Nanobody changes against SepF

Target, cell division protein SepF from Acaryochloris: MDNLLPFQAISPHKIRVFHPKSFEDAQEAINAMKTDDMLLVNLAALENKLAQRLTDYLAGSTFALSGERMEIGRGVFLFAPPSFLISRMMASA

Starting nanobody, numbered sequentially along the chain: EVQLLESGGGLVQPGGSLRLSCAASGFTLSDYTVSWVRQAPGKGPEWVSGIINIGGIIYYARSVEGRFTISRDNSKNTLYLQMNSLRAEDTAVYYCAKFDEEDAPISTIDKSHRGQGTLVTVSS

Structure prediction before any mutation:
């Protein structure tokens, strides 16, 4: 009855933070999503052209994995694998 | 000192409802991504729902979509999980967890702050 595992002994799925600077870095981020991690991807420090290219790459890759993408702030994106739903709401009526 | 204190668990029949609370002290909830995580007997932990500290974004596991609602009361520094239409598979210890986004968890060594948990048992 009291055989629940300690939370610290088993790592849950994670929200992982990436600061990709290349397509190789973006590929690493996509590989993490394949293991059912959510990704917080910060592109805010990048030049606009590179940031847009990486955003497009990540968006296309996320769509191919049936995941969801949402910009949550200044060049900061949340990418969710298909086991999660992302929503902006929670404001009461 | 950072502390998270979960409450509101109990025994409930299938189809019933419970509301879990997580009272936080030592930090401001709205400054961090906060989540509910559950662990069923003999199984690994599962992310249930969370509020991302940027943009007012929330997430739910698909297994609880439409049945669970996360919310936060900043004046009470308290996170809530309203659980409706409960099923036997929702039986678990529910934990409230705080994330440091700068030190985002790496599966092997991270220590997310979480409380001791509150047990929810859904049984006839």
């Amino acid at each position: 009855m009291d055989n629940l595992l300690p939370f610290q002994a088993i790592s849950p799925h994670k929200i992982r933070v990436f600061h990709p600077k290349s397509f190789e870095d973006a590929q690493e981020a996509i590989n993490a999503m394949k293991t059912d991690d959510m990704l917080l991807v910060n592109l805010a420090a990048l030049e606009n052209k590179l940031a847009q290219r990486l955003t497009d790459y990540l968006a296309g890759s996320t769509f191919a994995l049936s995941g969801e993408r949402m910009e949550i702030g200044r060049g900061v994106f949340l990418f969710a694998p298909p086991s999660f739903l992302i929503s902006r709401m929670m404001a009461s009526a | 000192e950072v502390q998270l204190l979960e409450s509101g668990g109990g025994l409930v029949q299938p189809g019933g409802s419970l509301r879990l609370s997580c009272a936080a002290s030592g930090f401001t909830l709205s400054d961090y991504t906060v989540s509910w995580v559950r662990q069923a007997p003999g199984k690994g932990p599962e992310w249930v729902s969370g509020i991302i500290n940027i943009g007012g974004i929330i997430y739910y596991a698909r297994s609880v979509e439409g049945r669970f609602t996360i919310s936060r009361d900043n004046s009470k520094n308290t996170l809530y999980l309203q659980m409706n239409s409960l099923r036997a598979e929702d039986t678990a210890v529910y934990y409230c967890a705080k994330f440091d986004e700068e030190d985002a968890p790496i599966s092997t060594i991270d220590k997310s702050h979480r409380g001791q948990g509150t047990l929810v048992t859904v049984s006839s």

All structures and shifts in binding below were computed predictions, and none was measured.

1. With Thr33 to Tyr in the binder's CDR1, binding was likely to be comparable. The threonine had only grazed target Ile15. The mutant could not be placed reliably, so the role of the larger ring was unclear, and the starting design remained the running best.

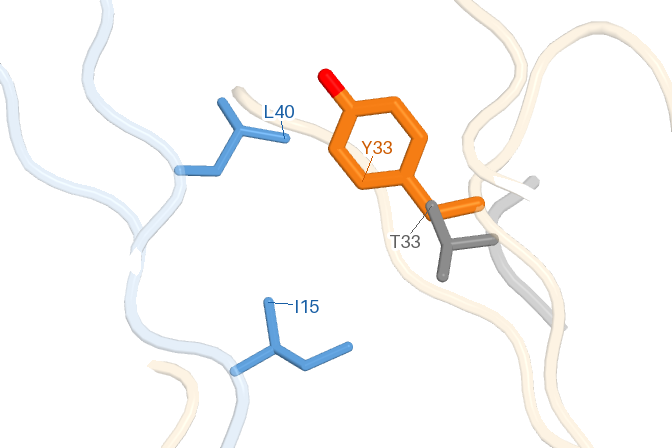
Thr33 to Tyr near target Ile15 and Leu40, with the old side chain gray, the new one orange and target residues blue. In every panel, a dashed line is a polar contact in that particular model; only those that persist from model to model count as bonds in the text.

2. Checked Ile106 to Val in CDR3 in silico; it looked like a wash. The isoleucine had no persistent partner, and the shorter valine only brushed target Lys14 and Ile15. The change was not kept.

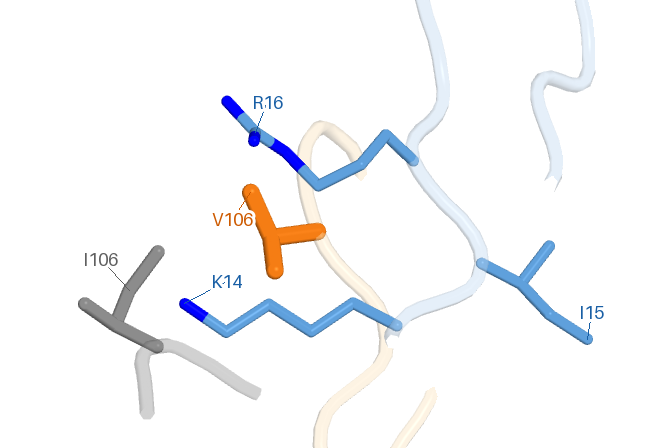
Ile106 to Val beside target Lys14, Ile15 and Arg16, with the old binder overlaid on the new pose.

3. Considered Ile52 to Arg in CDR2. Relative to the running best, predicted affinity was lowered. Ile52 had lightly touched target Ile15, Ile72 and Leu78, all hydrophobic. A long, charged side chain probably suited that patch poorly, though no dependable model of the mutant confirmed this. Isoleucine stayed.

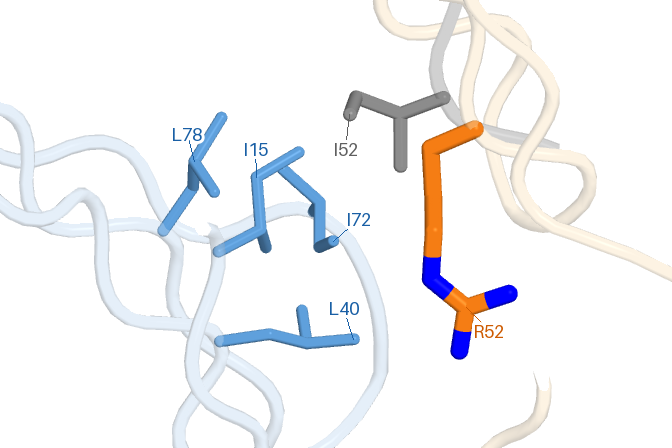
Ile52 to Arg among target Ile15, Leu40, Ile72 and Leu78.

4. With Ala104 to Asp in CDR3, binding was expected to stay much the same. The alanine's methyl group had rested against target Val17. The mutant's placement was uncertain, leaving no explanation for why a charge was tolerated, and alanine was retained.

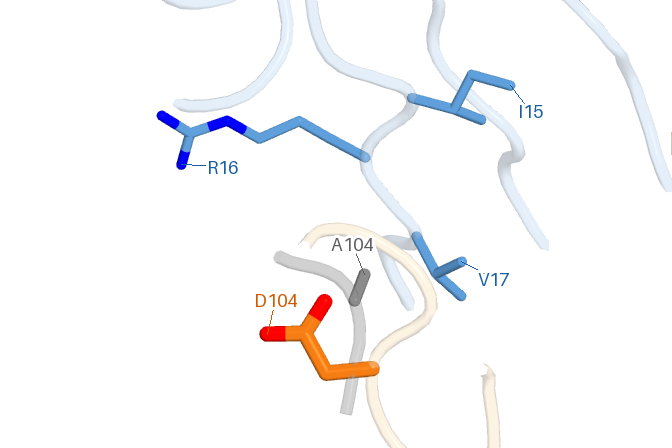
Ala104 to Asp near target Ile15, Arg16 and Val17.

5. Checked Glu101 to Arg in CDR3 in silico; it appeared to make little difference. Glutamate had made no stable target contact, and arginine just reached target Leu40. The position seemed too peripheral for a charge reversal to matter, and the change was dropped.

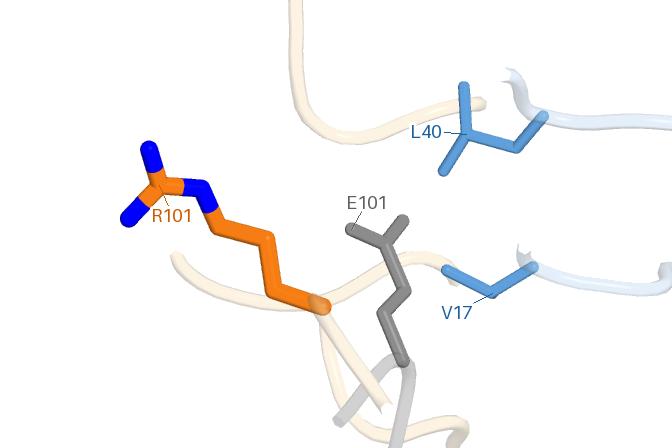
Glu101 to Arg with target Val17 and Leu40.

6. Considered Ile58 to Gly in CDR2. Modelled affinity was neither raised nor lowered. Glycine kept the backbone hydrogen bond to target Ser87, which needs no side chain, but gave up the packing against target Met89. Elsewhere, binder Arg62 gained a salt bridge to target Glu68, while binder Ala61 lost contact with target Phe84. These effects may have cancelled, and the running best stood.

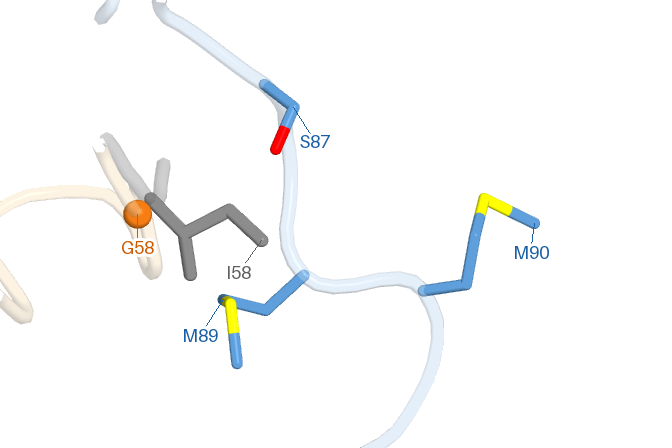
Ile58 to Gly beside target Ser87, Met89 and Met90.

7. With Ser107 to His in CDR3, binding was likely to be similar. Serine had no regular partner, whereas histidine lay against target Val17 and formed a backbone hydrogen bond with it. The added contacts brought no evident benefit, so the change was set aside.

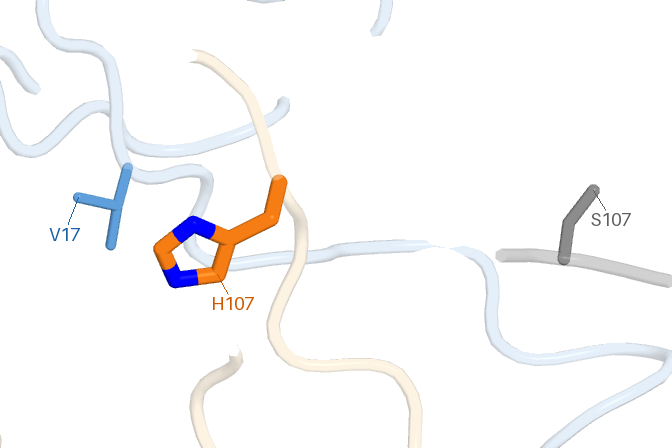
Ser107 to His near target Val17, with the old binder overlaid on the new pose.

8. Checked Ile54 to Gln in CDR2 in silico; it came out about even. Both side chains leaned on target Ile72, suggesting that glutamine's methylene groups could stand in for the hydrophobic isoleucine. The starting design was still the running best.

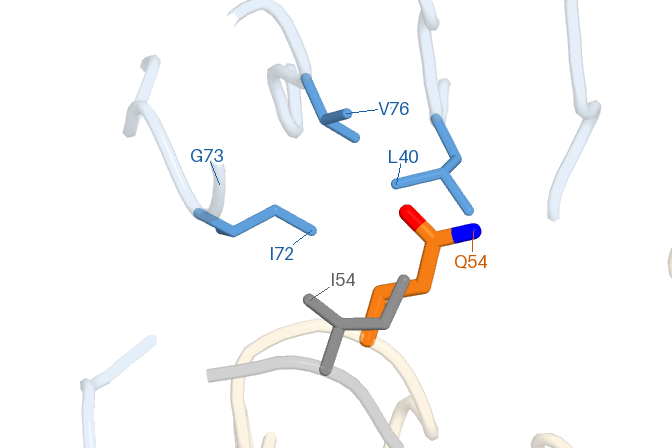
Ile54 to Gln with target Leu40, Ile72, Gly73 and Val76.

9. Considered Ile58 to Leu in CDR2, together with Ser107 to Ala and Ile109 to Phe in CDR3. Relative to the running best, predicted affinity was raised. Leu58 preserved both the backbone bond to target Ser87 and the packing against target Met89. Ala107 picked up a faint contact with target His13, and position 109 had no consistent partner before or after. These small differences neither explained the gain nor singled out one change. All three were carried forward.

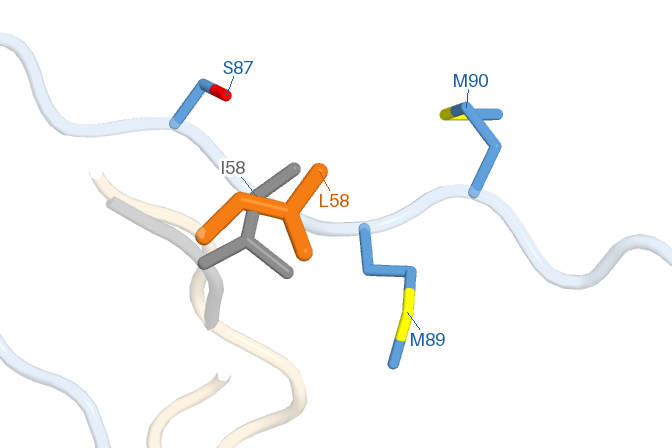
Ile58 to Leu beside target Ser87, Met89 and Met90.

10. With Asp110 to Gly in CDR3, binding was expected to be comparable. Neither residue held a lasting contact with the target, although the binder shifted its pose. Mutant 9 remained the running best.

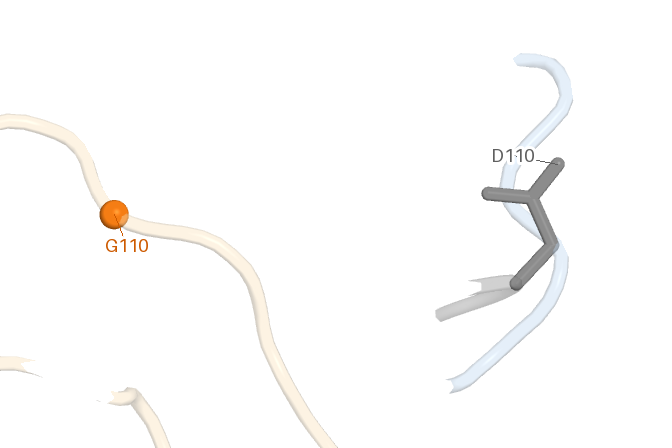
Asp110 to Gly, with the old binder overlaid on the new pose and no target residue close enough to draw.

11. Checked Gly56 to Pro in CDR2 in silico; it looked like an upgrade. Proline kept glycine's backbone hydrogen bond to target Met89 and added packing against that residue. Further contacts appeared from binder Trp47, Ile57 and Arg72 to target Pro12, Leu78 and Met89, respectively. The ring plausibly helped by supplying nonpolar surface and stiffening the loop. This mutant became the running best.

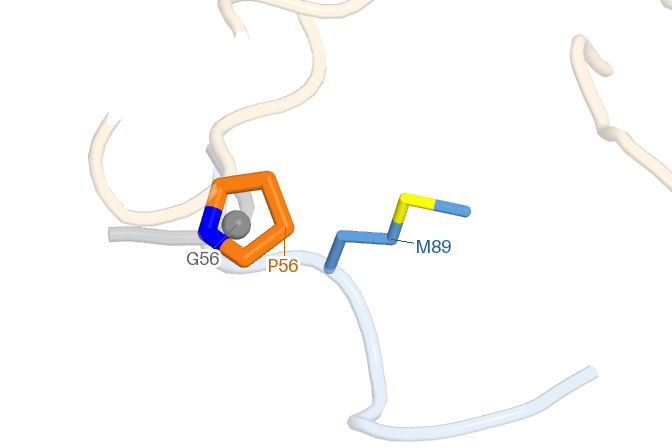
Gly56 to Pro next to target Met89.

12. Considered Tyr59 to Met in CDR2. Computed affinity was sharply lowered. The tyrosine had nestled against target Ile15, Met38 and Phe84, and the mutant gave no trustworthy pose. A narrow, flexible side chain probably could not replace the broad aromatic ring, despite being hydrophobic. Tyrosine stayed.

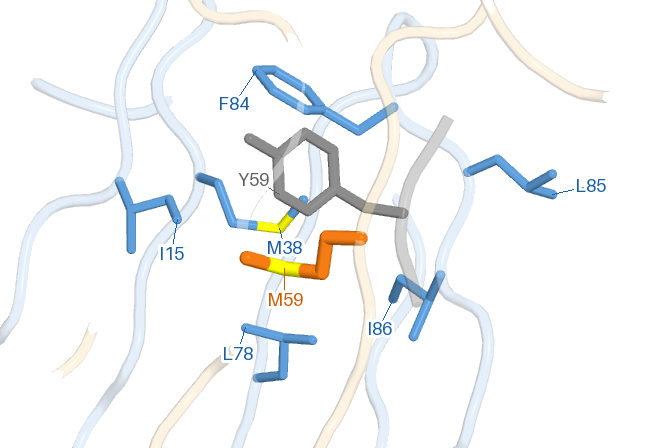
Tyr59 to Met among target Ile15, Met38, Leu78, Phe84, Leu85 and Ile86.

13. With Ile54 to Leu and Gly55 to Phe in CDR2, plus Phe109 to Tyr in CDR3, binding was likely to be far poorer. Leu54 still met target Leu40 and Ile72 but lost Val76. Phe55 pressed against target Ile72, which glycine had only skimmed, and Tyr109 gave up a slight contact with target Pro12. Binder Tyr59 also lost its packing against target Ile15. Replacing a flexible glycine with a bulky ring may have distorted CDR2, but no change was tested alone. None was kept.

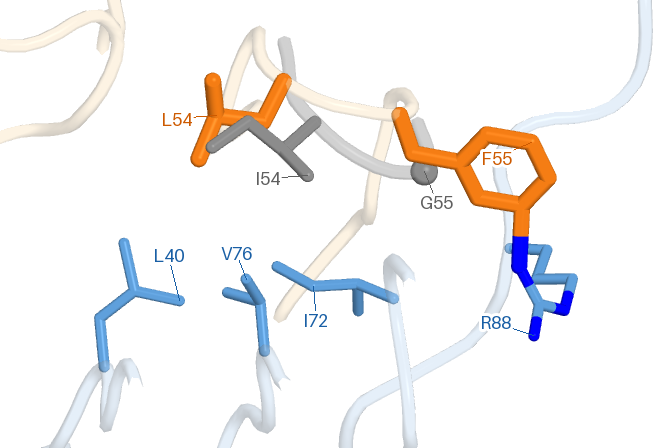
Ile54 to Leu and Gly55 to Phe near target Leu40, Ile72, Val76 and Arg88.

14. Checked Asn53 to Asp and Pro56 to Gly in CDR2, with Ala107 to Phe in CDR3, in silico; it looked like a large downgrade. Position 53 had no steady partner either way. Gly56 kept the backbone bond to target Met89 but lost the packing, and binder Ile57 lost contact with target Ser87.

Phe107 replaced alanine's light touches on target His13 and Ile15 with packing against Ile15 and Val17 and a backbone bond to Ile15. Binder Trp47 gained packing and a hydrogen bond with target His13, and binder Pro105 bonded to the backbone of target Val17. Given mutant 11, removing the proline probably contributed to the loss, though the other changes may have too. Mutant 11 remained the running best.

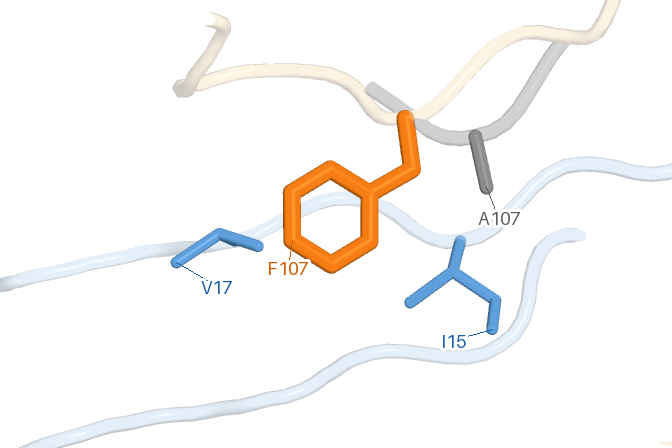
Ala107 to Phe beside target Ile15 and Val17.

15. Considered Ile106 to Asp in CDR3. Relative to the running best, predicted affinity was raised. Isoleucine had by now settled against target His13, whereas aspartate had no persistent partner, so the contacts did not explain the gain. An acid may have suited an exposed site near the target's basic Lys14 and Arg16, an advantage the earlier valine could not offer. The change was carried forward.

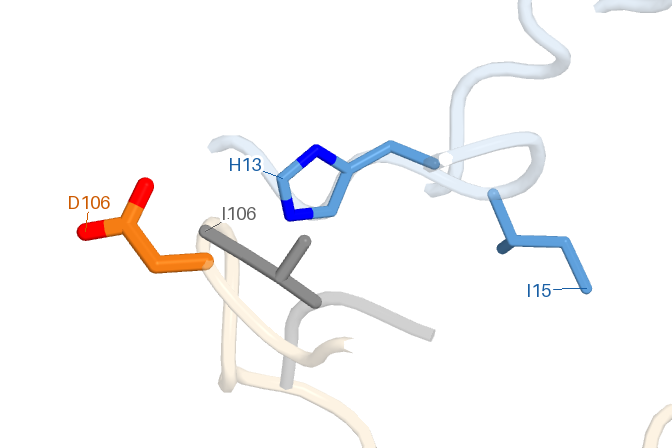
Ile106 to Asp near target His13 and Ile15.

16. With Phe99 to Trp, Pro105 to Asp and Ala107 to Ile, all in CDR3, binding was likely to be comparable. Trp99 lost a marginal contact with target Ile15, and Asp105 brushed only target Val17, where proline had also reached His13 and Arg16. Ile107 traded a backbone hydrogen bond to target His13 for a backbone bond and packing with Ile15. Binder Asp106 gained packing and a salt bridge with target Arg16, plus a hydrogen bond to the backbone of Val17. The rearrangement gave no clear net benefit and was not kept.

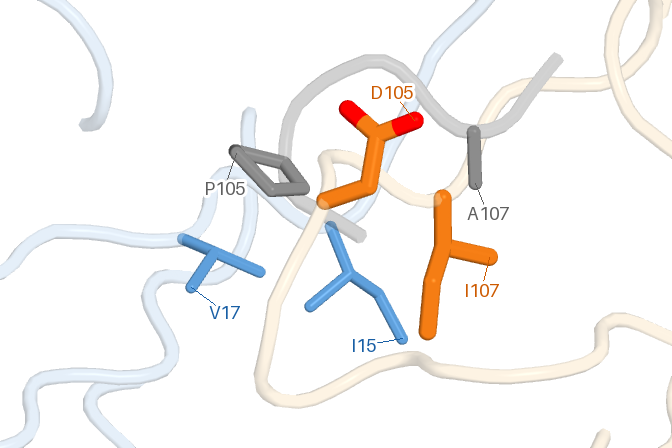
Ala107 to Ile and Pro105 to Asp near target Ile15 and Val17, with the old binder overlaid on the new pose.

The overall best was mutant 15, carrying Gly56 to Pro, Ile58 to Leu, Ile106 to Asp, Ser107 to Ala and Ile109 to Phe. It was predicted to bind far better than the start, with moderate confidence in the modelled interface.

Final sequence: EVQLLESGGGLVQPGGSLRLSCAASGFTLSDYTVSWVRQAPGKGPEWVSGIINIGPILYYARSVEGRFTISRDNSKNTLYLQMNSLRAEDTAVYYCAKFDEEDAPDATFDKSHRGQGTLVTVSS

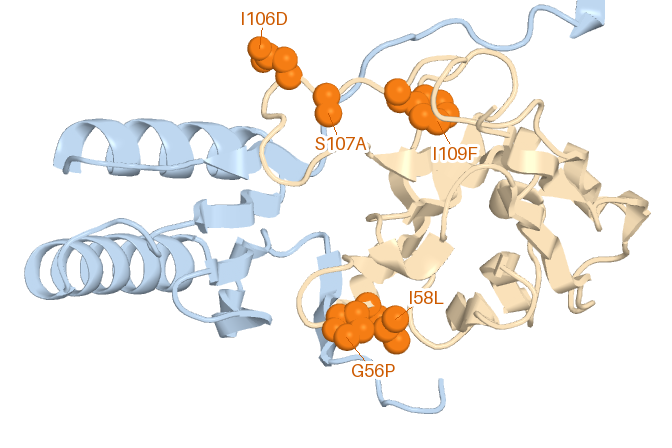
The final complex, with the target pale blue, the binder pale orange and side chains that differ from the start as orange spheres.

Overall, the predictions favored a binder that paired its backbone with a target strand and covered the neighboring hydrophobic surface. Binder Pro56, Leu58, Tyr60 and Arg62 made backbone bonds to target Met89, Ser87, Leu85 and Ser83, respectively. Alongside them, the preferred side chains were proline at 56, an aromatic tyrosine at 59 against target Met38 and Phe84, and nonpolar isoleucine at 52 against target Ile15 and Leu78. Binder Ile57, never varied, covered target Met70, Ile72 and Leu78, while position 54 tolerated glutamine and 58 tolerated glycine. In the final model, binder Gln39, Tyr95, Phe109 and Arg114 gathered around target Phe7.

In CDR3, the predictions favored aspartate at 106, but mutants with larger residues at 107 showed no gain despite added contacts. They argued against arginine at 52, methionine at 59, a return to glycine at 56 and, less certainly, bulk at 55.